# Reading a binder interface on a DinB family protein, one substitution at a time

The target is a DinB family protein from Ferruginibacter, possibly one domain of a longer chain. The binder is a 73-residue minibinder. Every structure here is modelled, and every change in binding is a computational model's judgement of a predicted interface, not a laboratory measurement.

Target sequence: MDKEIQLLQFQLREVYDGNPWYGRPLMSILHQATTLEAWNKQVSSGHTNLVLLRHMINWRLFTISRLEEGTNEHTNYFDDNNWRIILNATKENWLDAMNDLAVSQKRLLHLLSMASDGILDNEVPGRTYDYRYLLYGIIQHDIYHIGQIMISIKED

Starting binder sequence: SDDDLDLAELLTPEAFERLRRKSARNPEKARLYNPLSQVFRAFQDSGREATPEDLAAFFSPDHLREALRMLRE

In silico complex, binder last:
Amino acid sequence: MDKEIQLLQFQLREVYDGNPWYGRPLMSILHQATTLEAWNKQVSSGHTNLVLLRHMINWRLFTISRLEEGTNEHTNYFDDNNWRIILNATKENWLDAMNDLAVSQKRLLHLLSMASDGILDNEVPGRTYDYRYLLYGIIQHDIYHIGQIMISIKED
Amino acid sequence: SDDDLDLAELLTPEAFERLRRKSARNPEKARLYNPLSQVFRAFQDSGREATPEDLAAFFSPDHLREALRMLRE
């Protein structure tokens, strides 16, 4: 009985496109970004909304890689792709990122369905934190960045 | 006791520190605090002042009411 893994799956679903207790899910905000201006709008750090979305996806792909392999392979790839350089985002760039996010969500939930609660106390290879920290961290990280996106597209 | 929903109460650093302290080692209170802290941090980093309307646009009324109750206790 993997109660904590089930809770993480529930929270990942609710935050993604469900009815999270706090309010708006990721997809509610992301679907409001429908224009070239929105995709290219910079937040305070100078990153555009497309770059933020790719950054969120990169952390999800890192988590997937660690769950699949259980090794520290490809660490340099995820570190090097943490902040992509994408100038003049196109509709195709945004739609590809939205699709990659959806694929990452499906894959992450699948891998968690195969996991047991015991993995949560294991140290993530190449890091100083465990899988519990990483998985709840992904959820909080997504909420932070979707907050940035919401603020940027509600320009006044 | 709180008879009206005054979201401005949640928008001060003092309120946030009080909520953080109350959420320490209490998972149910952390569930209220954590999303608020992430969105508030996003506002801080943007240099924009968050308004009650911004909170209402992102968070559910039930979440905000519970946060206010937690702050006032």

The site on the target has two main parts. One is a helical face running from Q140 through I143, Y144, G147 and Q148 to M150 and I151, mostly apolar but edged with polar groups. The other is a loop, N19 to R24, that presents two aromatic residues, W21 and Y22. K41, K154 and D156 add charge at the margins.

In the starting model, the binder's helix 3 (R31 to D45) lies along the helical face. Its F58, F59, S60 and H63 cover the aromatic loop. This design is the first baseline.

## 1. P to W at position 35, F to L at position 58, E to M at position 66

For this triple candidate, predicted affinity for the target falls relative to the baseline. In the baseline, the binder's P35 rests against the target's Y22, F58 fills a space between Y22, I146 and M150, and E66 only grazes W21. The candidate's own pose is too uncertain to show new contacts. Trading F58 for a smaller side chain may cost apolar contact, but the three effects cannot be separated. The baseline stands.

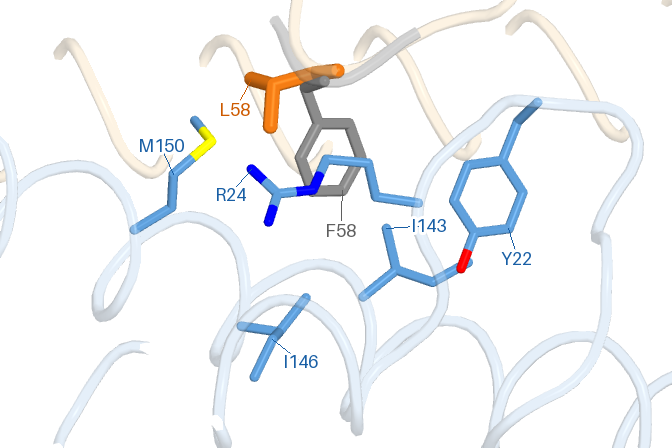
Position 58 with F to L, the variant laid onto the earlier pose, near target residues Y22, R24, I143, I146 and M150; old side chain gray, new one orange, target blue. Dashes in these pictures mark polar contacts in a single prediction; only those that persist from model to model count as bonds in the text.

## 2. H to Y at position 63

Here is what H to Y at position 63 does to this binder: it raises predicted affinity, by a large margin. Both the old H63 and the new Y63 sit against the target's W21 and Y22, so the partners don't change. The likely reason is that tyrosine offers a larger aromatic surface to two aromatic neighbours. The binder's P35 also gains contact with W21 and I143. This candidate becomes the baseline.

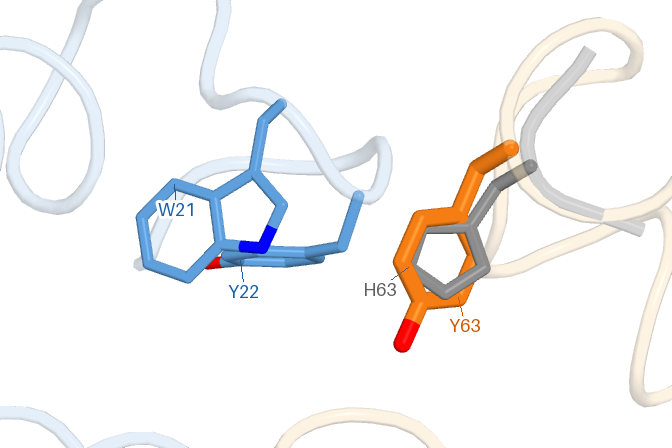
H to Y at position 63, beside target residues W21 and Y22.

## 3. R to W at position 48, F to N at position 59, S to D at position 60

Loop substitutions R to W at 48, F to N at 59 and S to D at 60 in the binder: together they are predicted to weaken binding to the target severely. In the baseline, R48 lies on I151 and its side chain hydrogen-bonds to that residue's backbone. F59 covers Y22, and S60 pairs with Y22 backbone to backbone. The model does not place the candidate reliably. Losing the apolar F59 beside an aromatic residue is a plausible cost, though the blame cannot be divided. The baseline is kept.

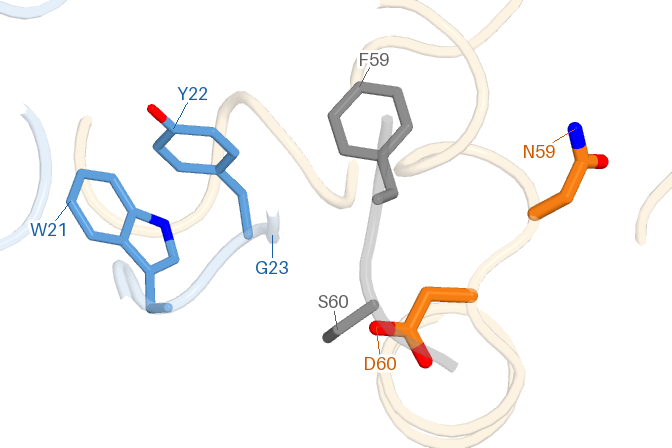
F to N at position 59 and S to D at position 60, laid onto the earlier pose, near target residues W21, Y22 and G23.

## 4. L to Q at position 32, Q to E at position 38, A to L at position 42

Introduced into the baseline, these three helix 3 substitutions produce a large predicted loss in binding. L32 had no steady partner on the target. Q38 spans Q140, I143 and Y144, while the small A42 nestles against Y144, G147 and Q148. With no dependable pose for the candidate, its contacts can't be compared. A bulkier residue at 42 could crowd a close-fitting spot, but this trial alone cannot show that. The baseline stays.

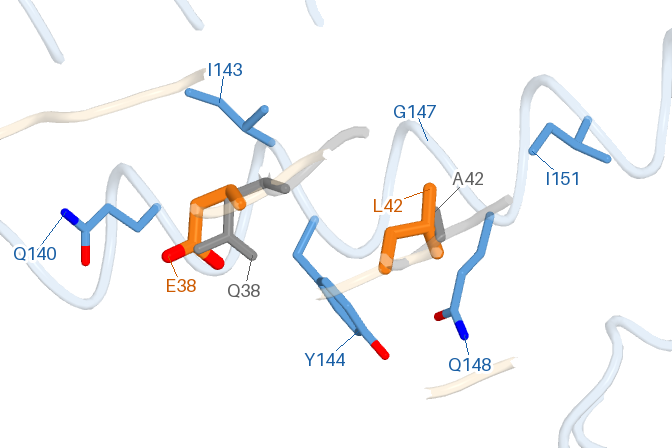
Q to E at position 38 and A to L at position 42, near target residues Q140, I143, Y144, G147, Q148 and I151.

## 5. R to Y at position 31

Candidate with R to Y at position 31 on the binder: predicted affinity is matched to the baseline. R31 only skims the target's W21, whereas Y31 lies against it and its backbone hydrogen-bonds to the same residue. Elsewhere, R48 gains a hydrogen bond to the backbone of K154 and D54 reaches I151, but Q38 loses I143. The added aromatic contact may be offset by that loss. The baseline is not replaced.

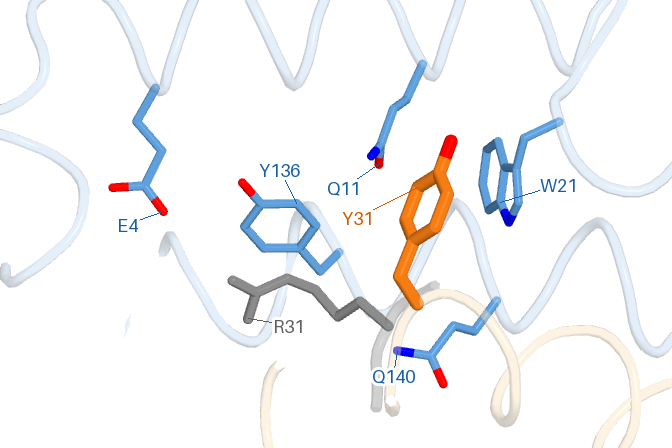
R to Y at position 31, with target residues E4, Q11, W21, Y136 and Q140.

## 6. R to Q at position 41, S to A at position 46, F to T at position 58

Predicted affinity class for R to Q at 41, S to A at 46 and F to T at 58: badly compromised. Q41 still touches the target's Y144, and A46 now rests on I151. The clearest change is at 58, where threonine keeps the backbone pairing with R24 and the contact with M150 but gives up Y22, I143 and I146. That loss of apolar cover is a likely contributor, not an isolated cause. The baseline remains.

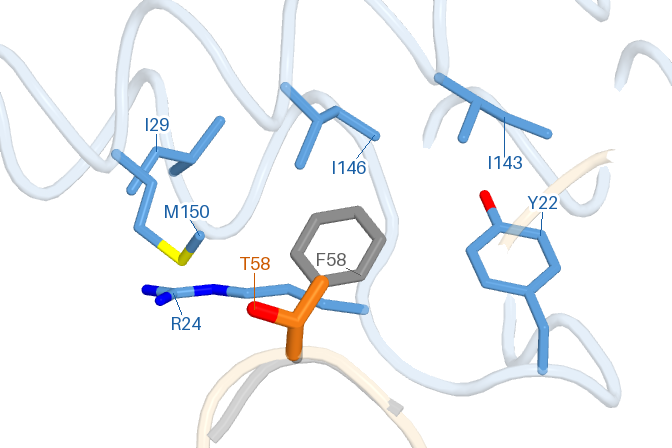
F to T at position 58, near target residues Y22, R24, I29, I143, I146 and M150.

## 7. L to R at position 32

For the L to R variant at position 32, predicted affinity relative to the baseline falls. L32 had no steady contact. R32 forms a salt bridge with the target's E4 and lies along R132 and Y136, while the binder's Y33 gains W21 and Y22. Even so, the new charge sits close to R132, and like-charge repulsion may outweigh the salt bridge. N34 also loses Q140. The baseline is unchanged.

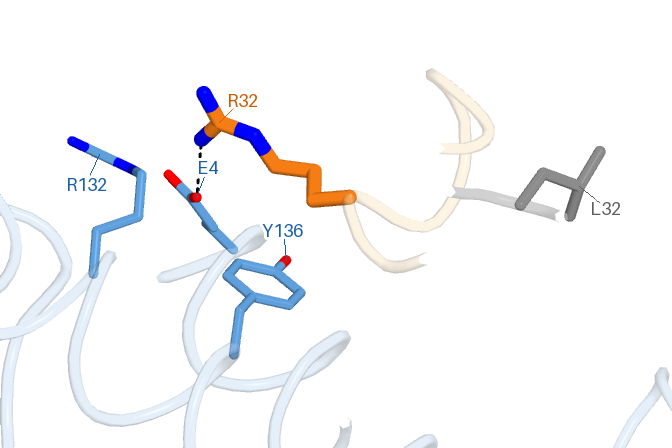
L to R at position 32, the old binder laid onto the new pose, with target residues E4, R132 and Y136.

## 8. L to I at position 32

Here is what L to I at position 32 does to this binder: it raises predicted affinity. Neither side chain has a steady partner on the target, and no other contact changes. The contacts therefore offer no explanation. The candidate is carried forward as the new baseline, now holding Y63 and I32.

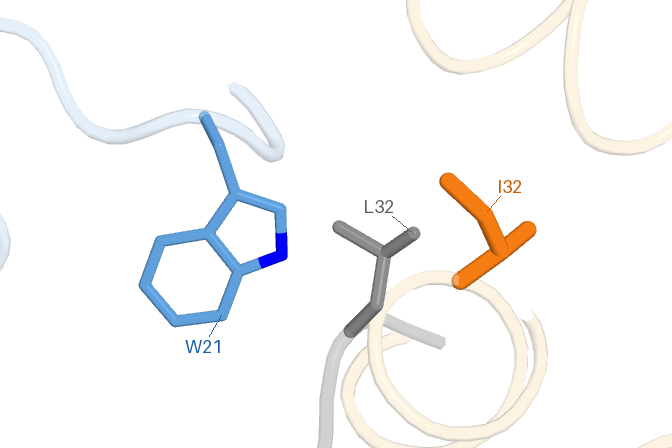
L to I at position 32, with target residue W21.

## 9. D to L at position 45

Helix 3 substitution D to L at position 45 in the binder: it is predicted to weaken binding to the target greatly. D45 hydrogen-bonds to the target's Y144. L45 still leans on Y144, and its backbone bonds to S44, but an apolar side chain cannot replace the lost polar interaction, which probably matters here. Q38, A42 and S46 each lose a contact too. The baseline holds.

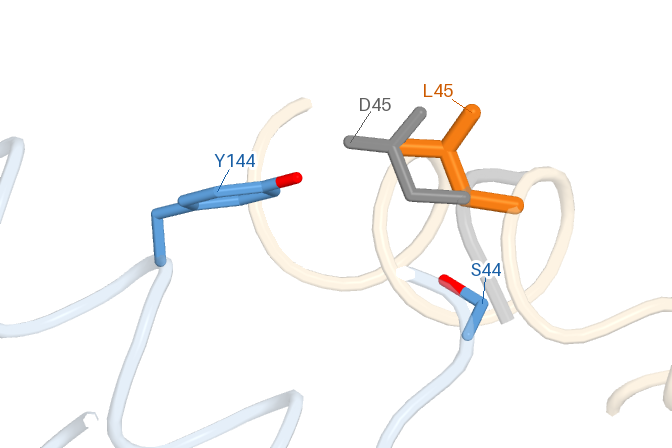
D to L at position 45, near target residues S44 and Y144.

## 10. Q to A at position 38

Introduced into the baseline, Q to A at position 38 produces a predicted loss in binding. Q38 reaches Q140, I143 and Y144; A38 keeps the last two but no longer touches Q140. A hydrogen bond from D45's backbone to S44 appears without rescuing the candidate. The shorter side chain probably covers too little of the target's helix. The baseline is retained.

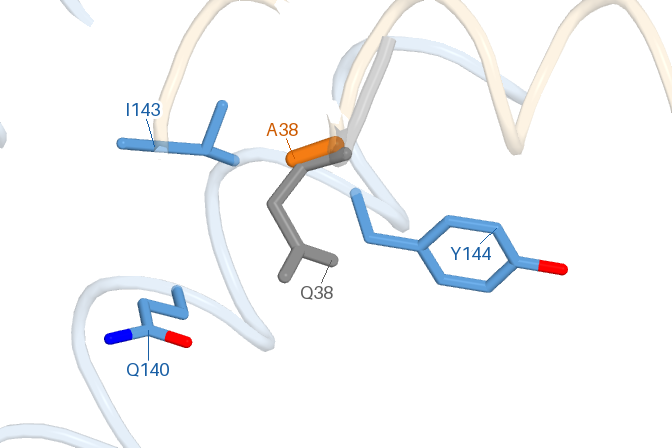
Q to A at position 38, beside target residues Q140, I143 and Y144.

## 11. Y to H at position 63

Candidate with Y to H at position 63 on the binder: predicted affinity is sharply decreased relative to the baseline. This reverses the substitution of trial 2, now with I32 present. H63 still meets W21 and Y22, but R31 loses its backbone hydrogen bond to W21 and P35 loses its contact there. A new hydrogen bond from S60 to W21's backbone does not compensate. The result again fits a preference for the larger aromatic ring. Y63 stays.

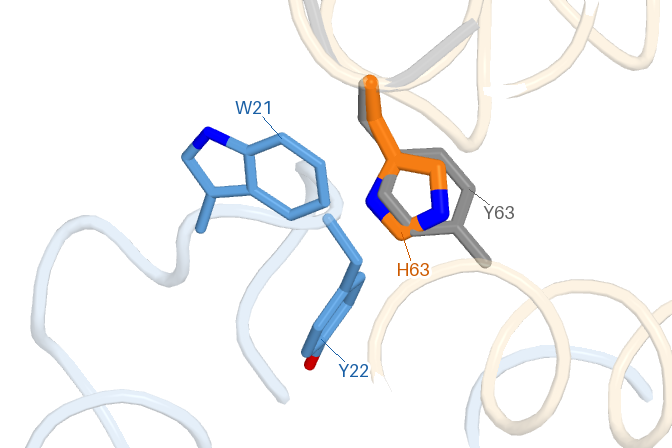
Y to H at position 63, beside target residues W21 and Y22.

## 12. D to L at position 54

Predicted affinity class for D to L at position 54: unaltered. D54 forms a salt bridge with the target's K154. L54 gives that up and settles on I151 instead, while A57 gains M150 and both Q38 and S46 lose contacts. Apolar contact may roughly repay the lost charge pairing. The baseline keeps D54.

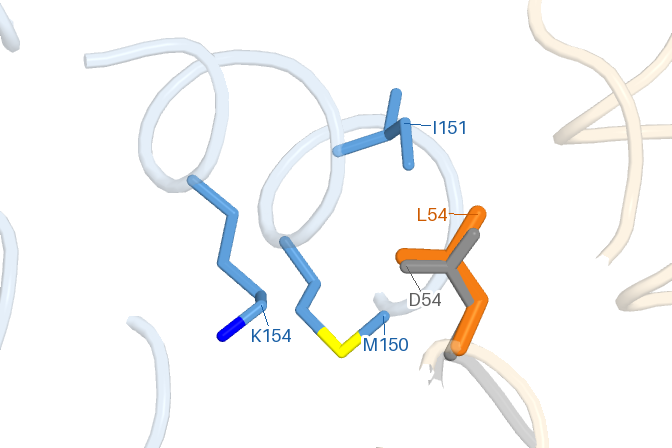
D to L at position 54, near target residues M150, I151 and K154.

## 13. N to M at position 34, F to V at position 58, S to K at position 60

For this triple candidate, predicted affinity for the target rises relative to the baseline. N34 hardly met Q140, whereas M34 covers Q140 and I143. V58 retains M150 and the backbone pairing with R24 but drops Y22, I143, I146 and G147. K60 keeps its backbone pairing with Y22, and its side chain adds hydrogen bonds to N19 and to the backbone of P20, plus contact with Y22 and G23. The new contacts at 34 and 60 may outweigh those lost at 58, though no single substitution can be credited. All three are carried forward.

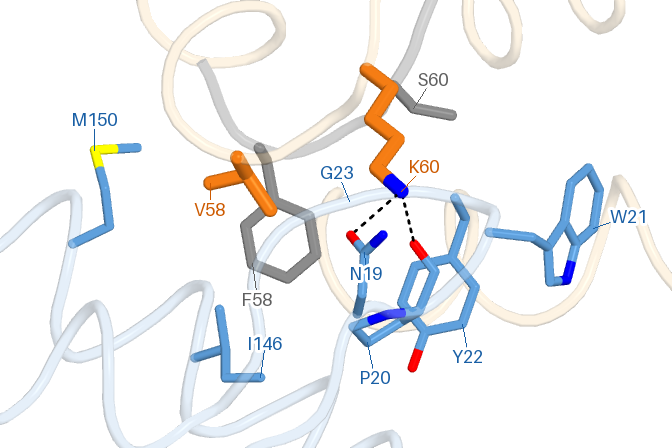
F to V at position 58 and S to K at position 60, near target residues N19, P20, W21, Y22, G23, I146 and M150.

## 14. I to L at position 32

Here is what I to L at position 32 does to this binder: it keeps predicted affinity essentially unchanged. I32 brushes the target's W21, and L32 sits on it more firmly. In this newer background the two similar apolar side chains appear interchangeable, so the earlier preference for isoleucine may depend on context. The baseline keeps I32.

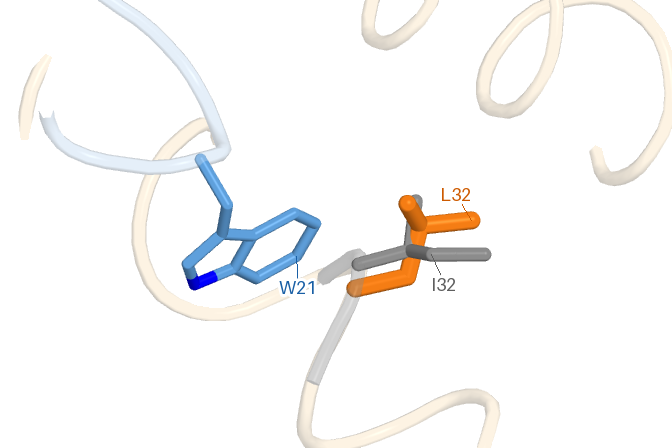
I to L at position 32, beside target residue W21.

## 15. A to L at position 42

Helix 3 substitution A to L at position 42 in the binder: it is predicted to weaken binding to the target. Both residues touch Y144, G147 and Q148. With leucine, however, V39 and F43 lose G147, and F43 also loses M150. The larger side chain may disturb its neighbours' fit. A42 stays in the baseline.

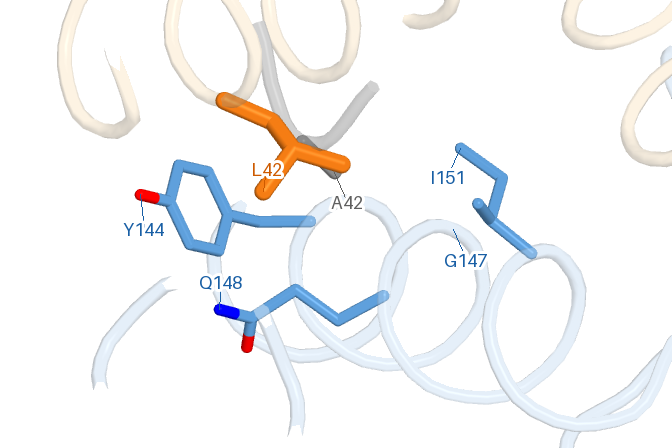
A to L at position 42, near target residues Y144, G147, Q148 and I151.

## 16. R to S at position 31, Q to I at position 38, R to I at position 41

Introduced into the baseline, these three substitutions produce a predicted loss in binding. S31 barely reaches W21 and I41 barely reaches Y144, where both arginines had made fuller contact. I38 keeps all three of Q38's partners. M34 loses Q140 and V39 loses G147. Shorter reach at 31 and 41 is a reasonable suspect, but the effects remain entangled. The baseline stands.

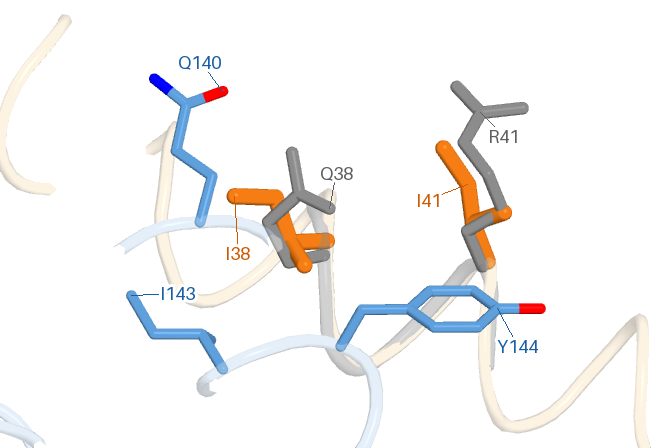
Q to I at position 38 and R to I at position 41, near target residues Q140, I143 and Y144.

## 17. Q to M at position 38

Candidate with Q to M at position 38 on the binder: predicted affinity is matched to the baseline. M38 touches the same Q140, I143 and Y144 as Q38, and P35 gains I143. A long side chain seems to serve here whether polar or apolar. The baseline keeps Q38.

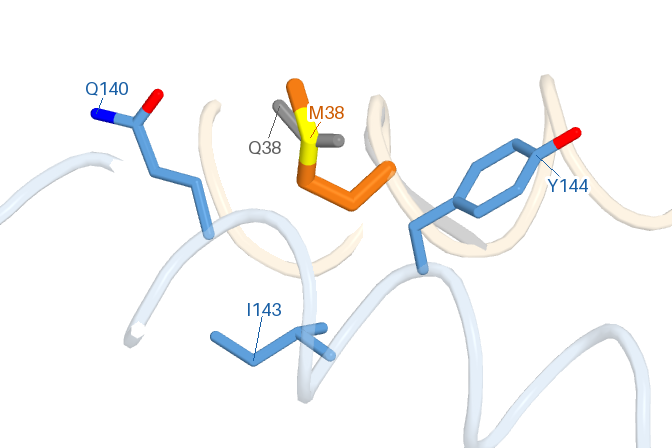
Q to M at position 38, beside target residues Q140, I143 and Y144.

## The final design

The best candidate overall is the one from trial 13. It differs from the start by I32, M34, V58, K60 and Y63, and its predicted binding is far better than the starting design's.

Final binder sequence: SDDDLDLAELLTPEAFERLRRKSARNPEKARIYMPLSQVFRAFQDSGREATPEDLAAVFKPDYLREALRMLRE

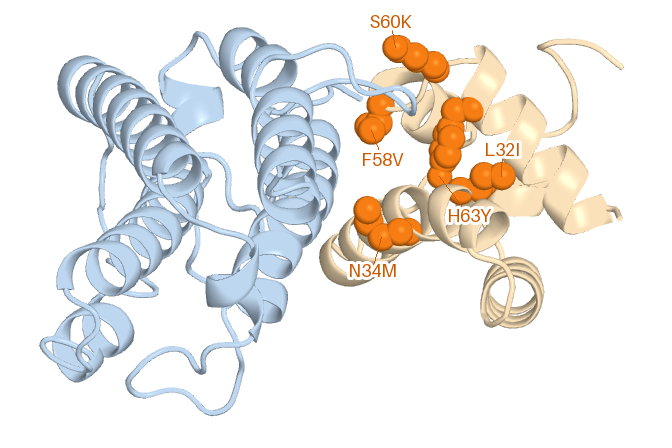
The whole final complex, target pale blue and binder pale orange, with the side chains that differ from the start shown as orange spheres.

## What this target wants from a binder

The predictions favor a large aromatic side chain at 63, against the target's W21 and Y22; tyrosine beats histidine in both directions. On helix 3, they favor a long side chain at 38 to span Q140, I143 and Y144, a small one at 42 beside G147, and an aspartate at 45 to hydrogen-bond with Y144. Leucine at 42 or 45 is best avoided, as is alanine at 38.

Position 32 suits isoleucine or leucine, while arginine there is disfavored near R132. Positions 31 and 54 are more forgiving: tyrosine replaces R31, and leucine replaces D54, at no predicted cost.

Other lessons are less certain because substitutions came together. M34 and K60 look useful for extending contact along the helix and the N19 to G23 loop. V58 is acceptable in their company, whereas leucine and threonine at 58 appeared only in weaker combinations. Keeping R41 on Y144, F59 on Y22 and R48 near I151 is prudent, but none of these has been tested alone.